# Nanobody mutations at a strand and helix surface of a ComF family protein

A site that mixes exposed backbone, hydrophobic side chains and charges of both signs poses a problem of fit: a binder must cover the nonpolar surface while satisfying the polar groups that it shields from water. The target here, a ComF family protein from Corynebacterium, presents such a site to a nanobody of 124 residues. All structures and binding outcomes are predictions from a modeled interface, not measurements.

Target sequence: MSAKERGSGEARRIMGAVFAAAVRRLASDGHIMPPEITPVILIPAPTRSSSRRQRGGDPVTIACDFACSQLPSSSVLPLVRIGGRTRDSAELGASQRRRNLSGHIVPQTEFKRGISDKLRQRCAQATVILVDDVATTGATAAETELVAASLGIRIDMVLVLARA

Starting binder sequence: QVQLVESGGGLVQPGGSLRLSCAASGFTFSHHAMNWVRQPPGKGLEWVSGISPGGDSTTYADSVEGRFTIIRDNDKKMVYLQMTSLKTEDTAVYYCARERFYIPALDIPIIDVEGQGTQVTVSS

Backbone model:
């Protein structure tokens, strides 16, 4: 099977190059520590494409893998996924309607009962960047930050390709 | 919970000096560039000064360069703004802030104001 599958392989490599360049620009301009001194961990945000319609995996995660291949001491932490939706949205309070329509962000299955102390310490000693391709309202970033905090991980910055 | 608590503001005469403090908690302070921004009466936010995570690079708005000094202490999780030669135009609410979002097409980190601010009033 070709590493470059239907549609978007080149687009994902280009997206990854943009994220890598963004990290290097932030460091050179003094907004984050240089990756050579403080490792970077990229957390891909869940997207609509992670709904399993896409072949070849989650495009944001793939772009993060490519970005980390271009950066020193960097790694990808797929921390979150979109969980199931409730059926009875009419019975939910106003504060929960957005999550019901968009799905609900939860830890990946391997983190359901928490993360190891080793992983938590690795994140504490890294620049942790939540990465997304499009953000419309910031709600995904905010919900992901809450999930990460419940696991003891603090997100230092949100890097988005575009805002709507 | 992220908290940024500004203090040290007050009423001062033109030509006077003042030192603002910002106490940070709830995030990994040494990983963040920190900024001072201000809001003059009836106006929007103006960027004042920035400092790199390690403290080795500082930047200033033209209107304050030579008069203000930004300083950080990563052990105490503090940011300071030493202000001298104050002018009436420096009257504003001052906030410390961290950079939260980056959009590469804009090539400028977006600063997130999270504290209550501290009032500086320069008046004779």
């Amino acid at each position: 099977m070709s590493a470059k599958e239907r549609g978007s392989g080149e687009a994902r490599r280009i997206m990854g190059a943009v994220f890598a360049a963004a990290v290097r620009r932030l460091a050179s301009d003094g907004h984050i520590m240089p990756p050579e001194i403080t490792p970077v961990i990229l957390i891909p945000a869940p997207t609509r494409s992670s709904s399993r319609r896409q072949r070849g995996g989650d495009p944001v995660t793939i772009a993060c893998d490519f970005a980390c291949s271009q950066l020193p001491s960097s790694s990808v932490l797929p921390l979150v996924r979109i969980g199931g939706r409730t059926r009875d949205s009419a019975e939910l309070g106003a504060s929960q309607r957005r999550r019901n329509l968009s799905g609900h962000i939860v830890p990946q299955t391997e983190f359901k009962r928490g993360i190891s102390d080793k992983l938590r310490q690795r994140c504490a000693q890294a620049t942790v960047i939540l990465v997304d391709d499009v953000a419309t309202t910031g709600a995904t970033a905010a919900e992901t930050e809450l999930v990460a905090a419940s696991l003891g991980i603090r997100i230092d910055m949100v890097l988005v390709l575009a805002r709507a | 919970q992220v908290q940024l608590v500004e203090s040290g503001g007050g009423l001062v005469q033109p030509g006077g000096s003042l030192r603002l403090s910002c106490a940070a908690s709830g995030f990994t302070f040494s990983h963040h560039a920190m900024n001072w921004v201000r809001q003059p009466p009836g106006k929007g936010l103006e960027w004042v000064s920035g400092i790199s995570p390690g403290g080795d690079s500082t930047t200033y708005a033209d209107s304050v360069e030579g008069r203000f000094t930004i300083i950080r202490d990563n052990d105490k999780k503090m940011v300071y703004l030493q202000m001298t030669s104050l002018k009436t135009e420096d009257t504003a609410v001052y906030y410390c802030a961290r950079e939260r979002f980056y959009i590469p097409a804009l090539d400028i980190p977006i600063i997130d104001v999270e504290g209550q601010g501290t009032q500086v009033t320069v008046s004779s």

Numbering is sequential along each chain and follows no antibody scheme. Each mutant is made from, and compared with, the best design so far, called the parent.

## CDR3 along the target strand, and the flanking loops

Should A33G and R100L be adopted, the target is predicted to be held far more weakly. In the parent, binder A33 rests against target H31, while binder R100 forms a salt bridge with target E145 and a backbone hydrogen bond with target V158. The mutant has no reliable pose, so the cause is inferred: glycine removes a packing methyl group, and leucine cannot pair with a carboxylate.

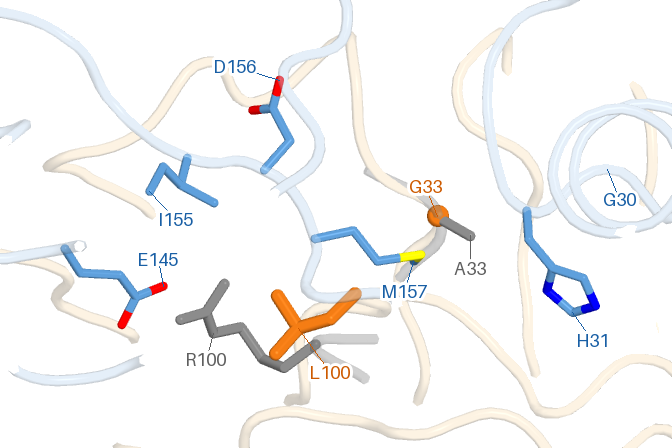
R100L and A33G are laid onto the parent's pose near target H31, E145 and D156, with old side chains gray, new ones orange and target residues blue. In every panel, a dashed line is a polar contact in that particular model; a bond that most other predictions lack is treated as absent in the text.

For F27L with Y102I, the predicted call is greatly reduced binding. Binder F27 only grazes target R154, whereas Y102 lies against target A22, L26 and L159 and pairs its backbone with V158 and V160. The mutant cannot be placed with confidence. Isoleucine is hydrophobic but may lack the reach of the ring between the target's helix and strand.

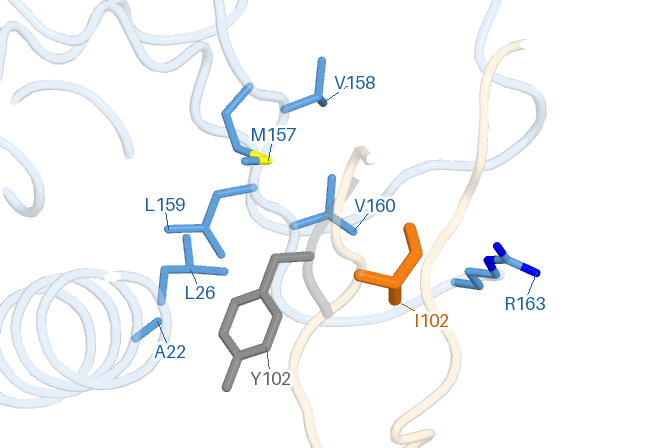
Y102I is shown with target A22, L26 and V158 to V160.

P53A with Y102G leaves the modeled hold on the target much looser, with no dependable bound arrangement. Alanine offers less surface to target H31, I32 and M33, which the parent's proline touches, and glycine removes the side chain at binder position 102 altogether. This pair does not separate the two effects.

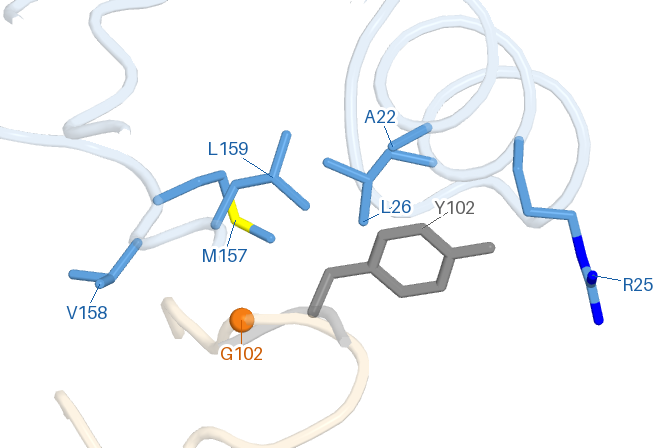
Y102G is shown near target A22, R25, L26 and L159.

With Y102D and P109H, predicted binding goes down. Aspartate would bring a charge to the nonpolar patch that tyrosine covers, and histidine replaces a proline that leans on target H31. The new contacts are uncertain, and the old ones do not explain why this loss is milder than the preceding ones.

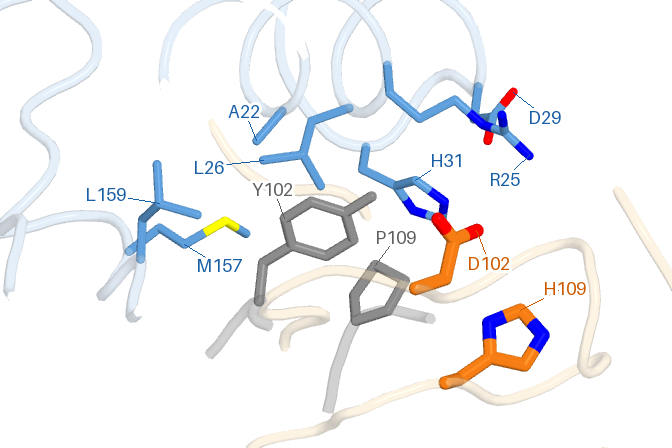
Y102D and P109H are overlaid on the parent's pose beside target A22, L26, H31 and L159.

The mutant carrying T28S and G54D shows poorer predicted binding. Both binder positions are peripheral, with T28 brushing target A124 and D156, and G54 just reaching target M33. Such light contacts explain little, and no trustworthy pose emerges, although the CDR2 turn may depend on the flexibility of glycine.

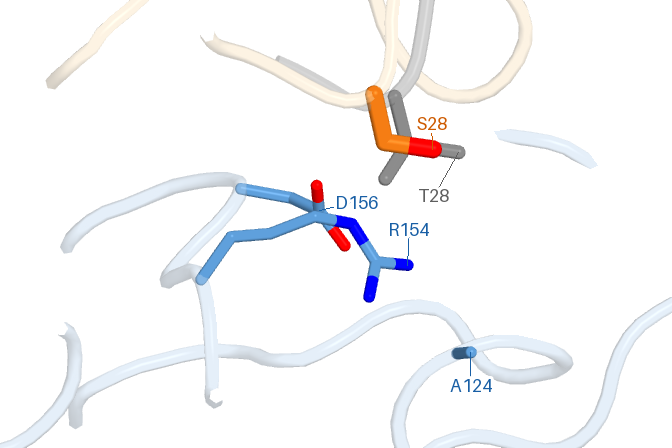
T28S is shown with target A124, R154 and D156.

The binder bearing Y102G alone is predicted to underperform the parent by a wide margin. Its placement is unresolved, but the loss here belongs to one mutation. Glycine can in principle keep the backbone hydrogen bonds to target V158 and V160, so the tyrosine probably matters by covering A22, L26 and L159, and perhaps by steadying the loop.

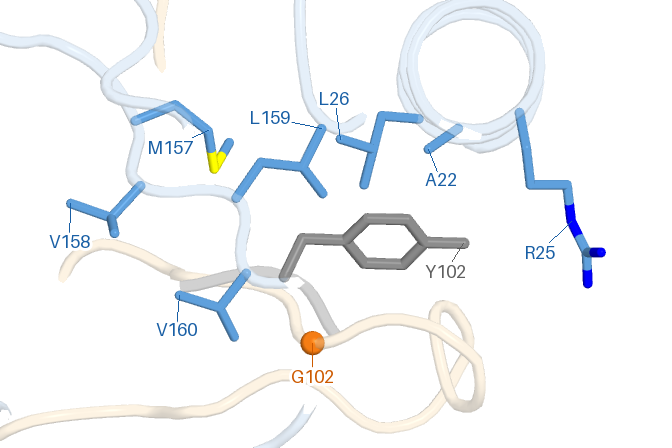
Y102G is shown among target A22, L26 and M157 to V160.

Should F101M be adopted, the target is expected to be held far more tightly. The parent's phenylalanine sits against target V158, while methionine meets V160, farther along the same strand. A flexible, unbranched side chain may follow this surface more closely than a rigid ring. This mutant becomes the parent.

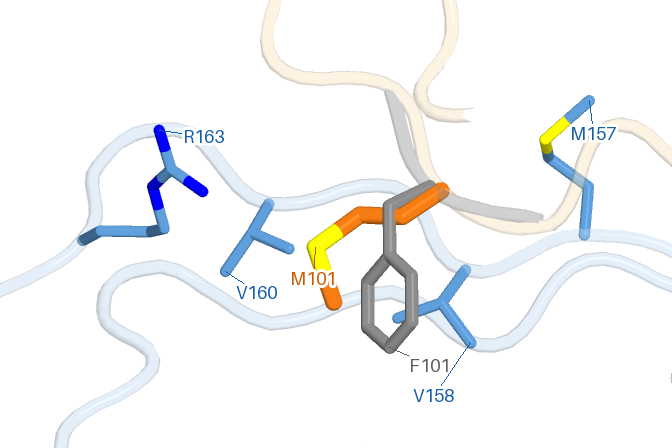
F101M is shown beside target M157, V158, V160 and R163.

## Polar contacts and neighboring residues in CDR3 and CDR1

For D107Y, the prediction is sharply reduced binding. Binder D107 forms a salt bridge with target R25, although it also lies near the like charge of target D29. Tyrosine would remove both the attraction and the repulsion while adding bulk. No firm pose is found, but the result suggests that the salt bridge is worth the nearby repulsion, or that the ring does not fit.

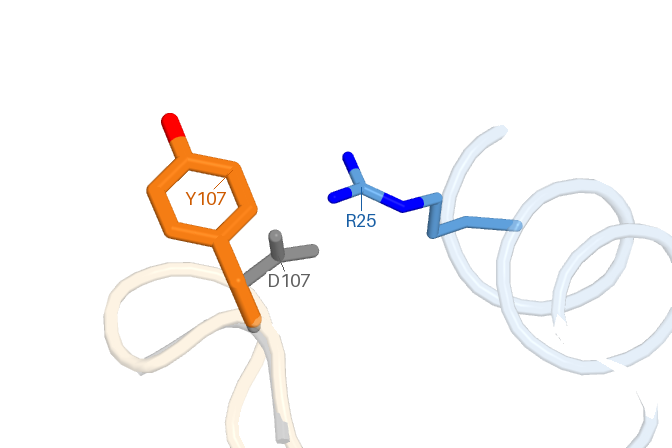
D107Y is shown with target R25.

H32Y with I103S leaves the computed grip far looser than the parent's. Binder H32 touches and hydrogen bonds to target D156, and I103 lies against target R163. Tyrosine would move the hydrogen-bonding group outward, while serine would give up nonpolar contact. Either could account for the loss, as the mutant's geometry is undetermined.

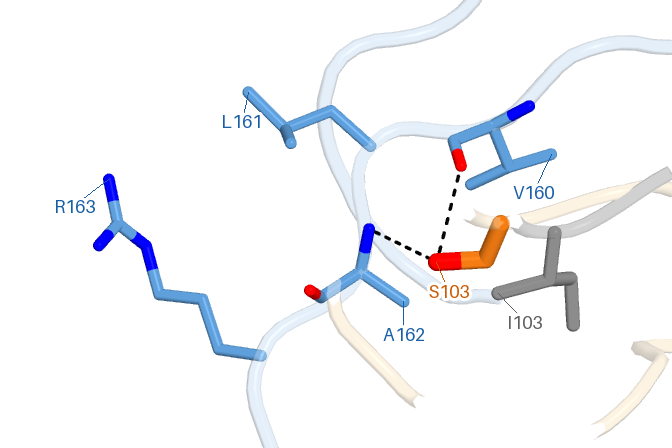
I103S is shown near target V160 to R163.

When H31Y and I103V are made in the binder, predicted binding falls steeply. In the parent, binder H31 nestles against target A126 and D156, hydrogen bonding to D156 and to the backbone of A126. The larger tyrosine may not reproduce this arrangement, and valine offers less surface to target R163. There is no reliable model of the mutant complex to distinguish these causes.

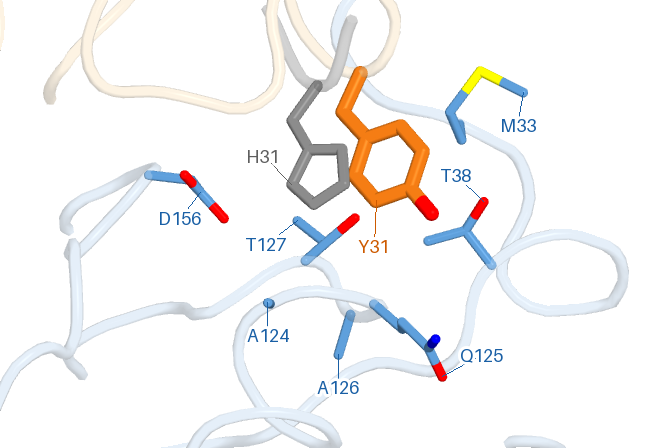
Binder H31Y is shown with target M33, T38, A126 and D156.

The mutant with R100M and Y102T shows much poorer computed binding and no settled pose. Methionine keeps much of the length of arginine but cannot make its salt bridge to target E145 or its side-chain hydrogen bond to the D156 backbone. Threonine is probably too small to cover target A22, L26 and L159.

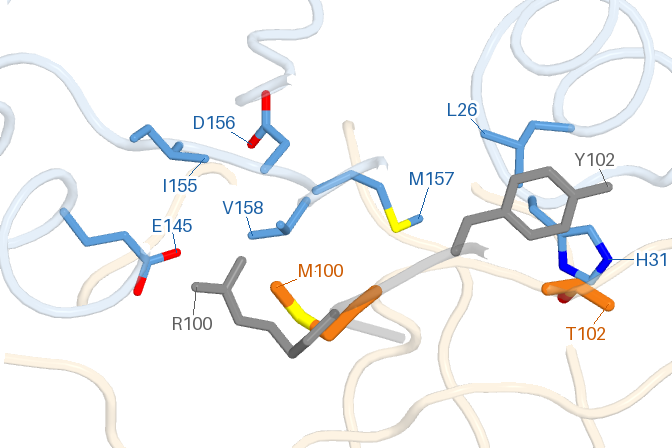
Y102T and R100M are superposed on the parent's pose near target L26, E145, D156 and V158.

The binder bearing I108V and D112Q is predicted to outperform the parent. Neither position makes a persistent contact with the target before or after mutation, so contacts do not explain the gain. A smaller side chain or the removal of a negative charge might affect CDR3 indirectly. Both mutations are carried forward alongside F101M.

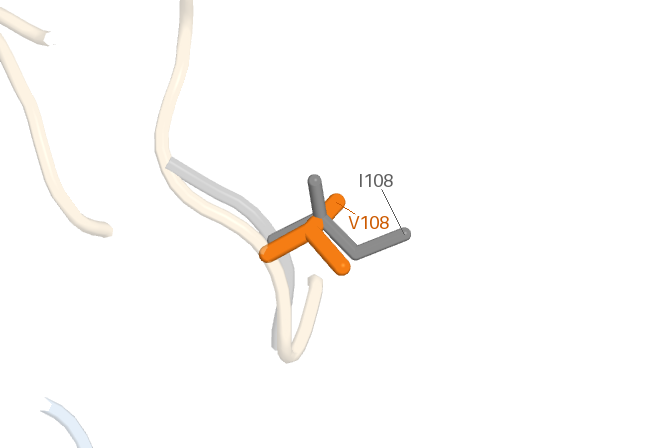
I108V is shown, with no target residue close enough to be drawn.

## CDR1 and CDR2 against the target loops

Should P53G and G54R be introduced, the modeled hold on the target becomes far weaker. Binder P53 fits against target H31, I32 and M33, with G54 at the edge of M33. The mutant's position on the target is uncertain. Exchanging a rigid proline for glycine, and the adjacent glycine for a bulky arginine, plausibly reshapes the turn.

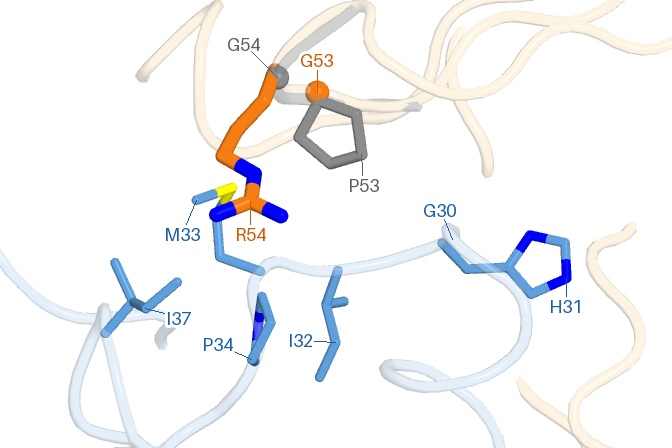
P53G and G54R are laid onto the parent's pose beside target G30 to P34.

For T28R with P53H, the predicted call is enhanced binding. Where threonine only skims the target, R28 rests on target Q125 and hydrogen bonds to its backbone. H53 retains contact with target I32 and M33, trades target H31 for G30, and adds a backbone hydrogen bond with G30.

Binder H31 also changes partners, losing its hydrogen bonds to target A126 and D156 while gaining a hydrogen bond to T38 and backbone pairing and packing with M33. The benefit may come from this wider rearrangement and cannot be assigned to either mutation. Both enter the parent.

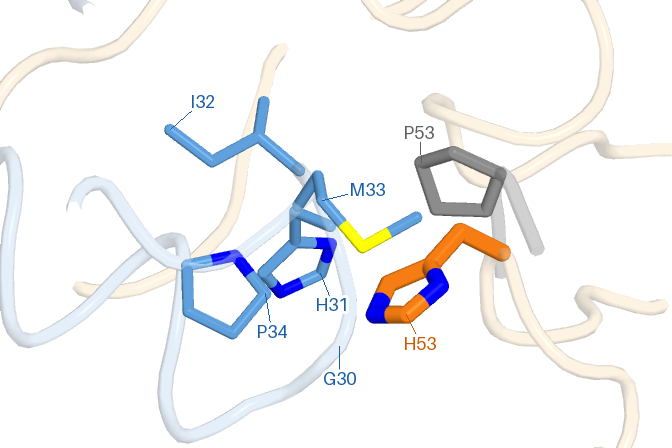
P53H is shown with target G30, H31, I32, M33 and P34.

R28H with S30R leaves the predicted hold much looser. Binder H28 exchanges target Q125 for hydrogen bonds to D156 and the backbones of A124 and A126, while R30, like serine, hardly reaches target M33. Binder H32 gains a hydrogen bond to D156, but binder H31 loses its contact with target T38. The new bonds may not repay those lost, though the contacts do not explain so large a drop.

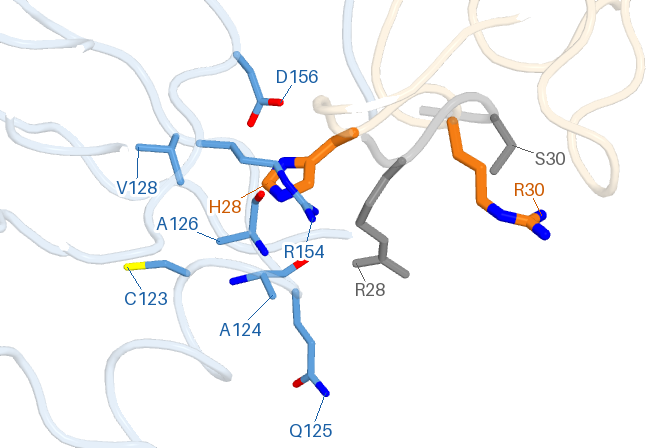
R28H and S30R are shown near target A124, Q125, A126 and D156.

## The base of CDR3 and target E145

With G26L and R100K, computed binding goes down substantially. Binder position 26 remains in marginal contact with target R154. Lysine keeps the E145 salt bridge and the V158 backbone pairing, but lacks the hydrogen bonds that arginine makes to the backbones of target I155 and D156. Elsewhere, binder R98 gains a bond to the D156 backbone and binder H31 loses its bond to target T38. Positive charge alone may therefore be insufficient at position 100, although G26L could also contribute.

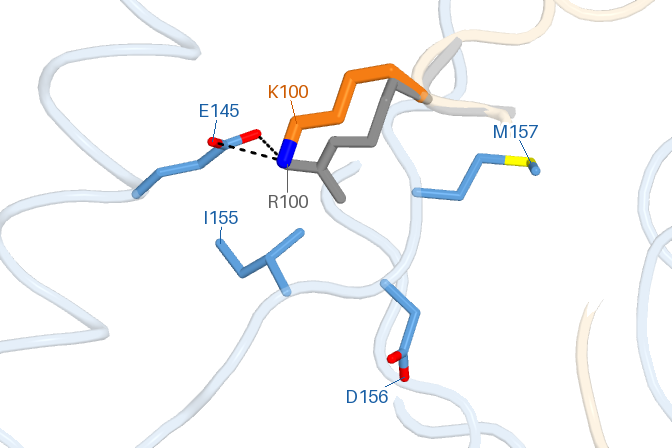
R100K is shown with target E145, I155, D156 and M157.

The mutant with R98Y and R100H shows far poorer predicted binding. Y98 loses the light contact of R98 with target I155 and D156. H100 keeps the backbone pairing with target V158 and touches that residue, but replaces the E145 salt bridge with a hydrogen bond and no longer bonds to the I155 and D156 backbones.

CDR1 shifts as well: binder R28 moves from target Q125 to the A124 and A126 backbones, binder G26 bonds to target R154, and binder H31 loses its backbone pairing with target M33. The outcome is consistent with a need for the guanidinium group at position 100, without isolating it.

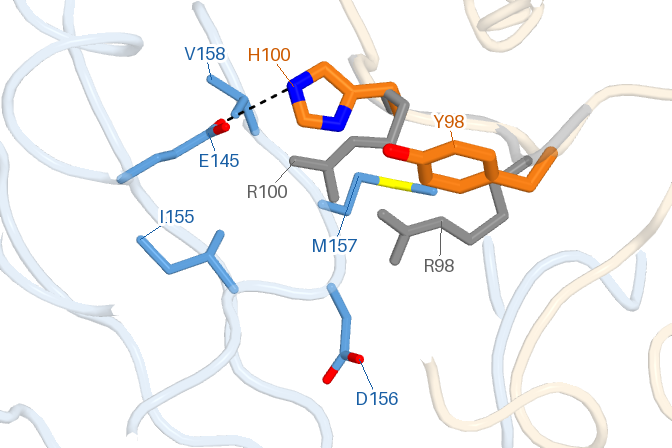
R100H and R98Y are shown beside target E145 and I155 to V158.

## The whole interface

The best design carries T28R, P53H, F101M, I108V and D112Q. Its interface is modeled with confidence, and its predicted binding is far better than that of the starting design.

Final binder sequence: QVQLVESGGGLVQPGGSLRLSCAASGFRFSHHAMNWVRQPPGKGLEWVSGISHGGDSTTYADSVEGRFTIIRDNDKKMVYLQMTSLKTEDTAVYYCARERMYIPALDVPIIQVEGQGTQVTVSS

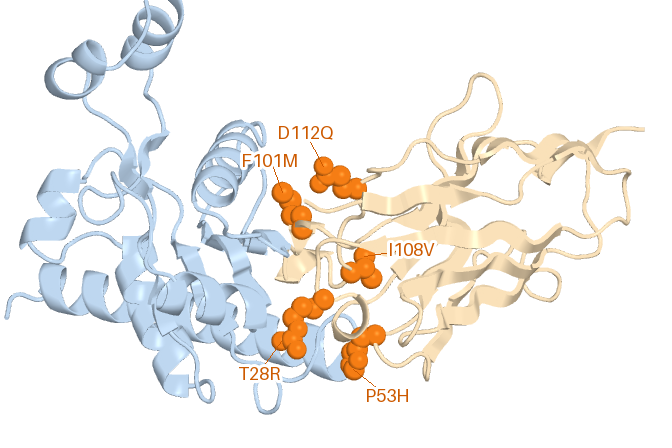
The final complex is shown with the target pale blue, the binder pale orange and the side chains that differ from the start as orange spheres.

The predictions favor a CDR3 that pairs its backbone with target V158 and V160 and presents suitable side chains around that strand. Single mutations give the clearest support for flexible, nonpolar methionine at binder position 101, tyrosine at 102 over target A22, L26 and L159, and aspartate at 107 opposite target R25.

Paired mutations point less directly to arginine at 100, which serves both target E145 and the nearby backbone, and to isoleucine at 103. Against the target loops, they favor binder arginine at 28, histidines at 31, 32 and 53, and glycine at 54. Binder V108 and Q112 are favored together for reasons that remain unclear.

The predictions argue against smaller side chains at 102, an aromatic ring in place of the charge at 107, and replacing R100, even with lysine. They also caution against judging a mutation by the hydrogen bonds it adds, because neighboring residues can lose their own contacts in the same step.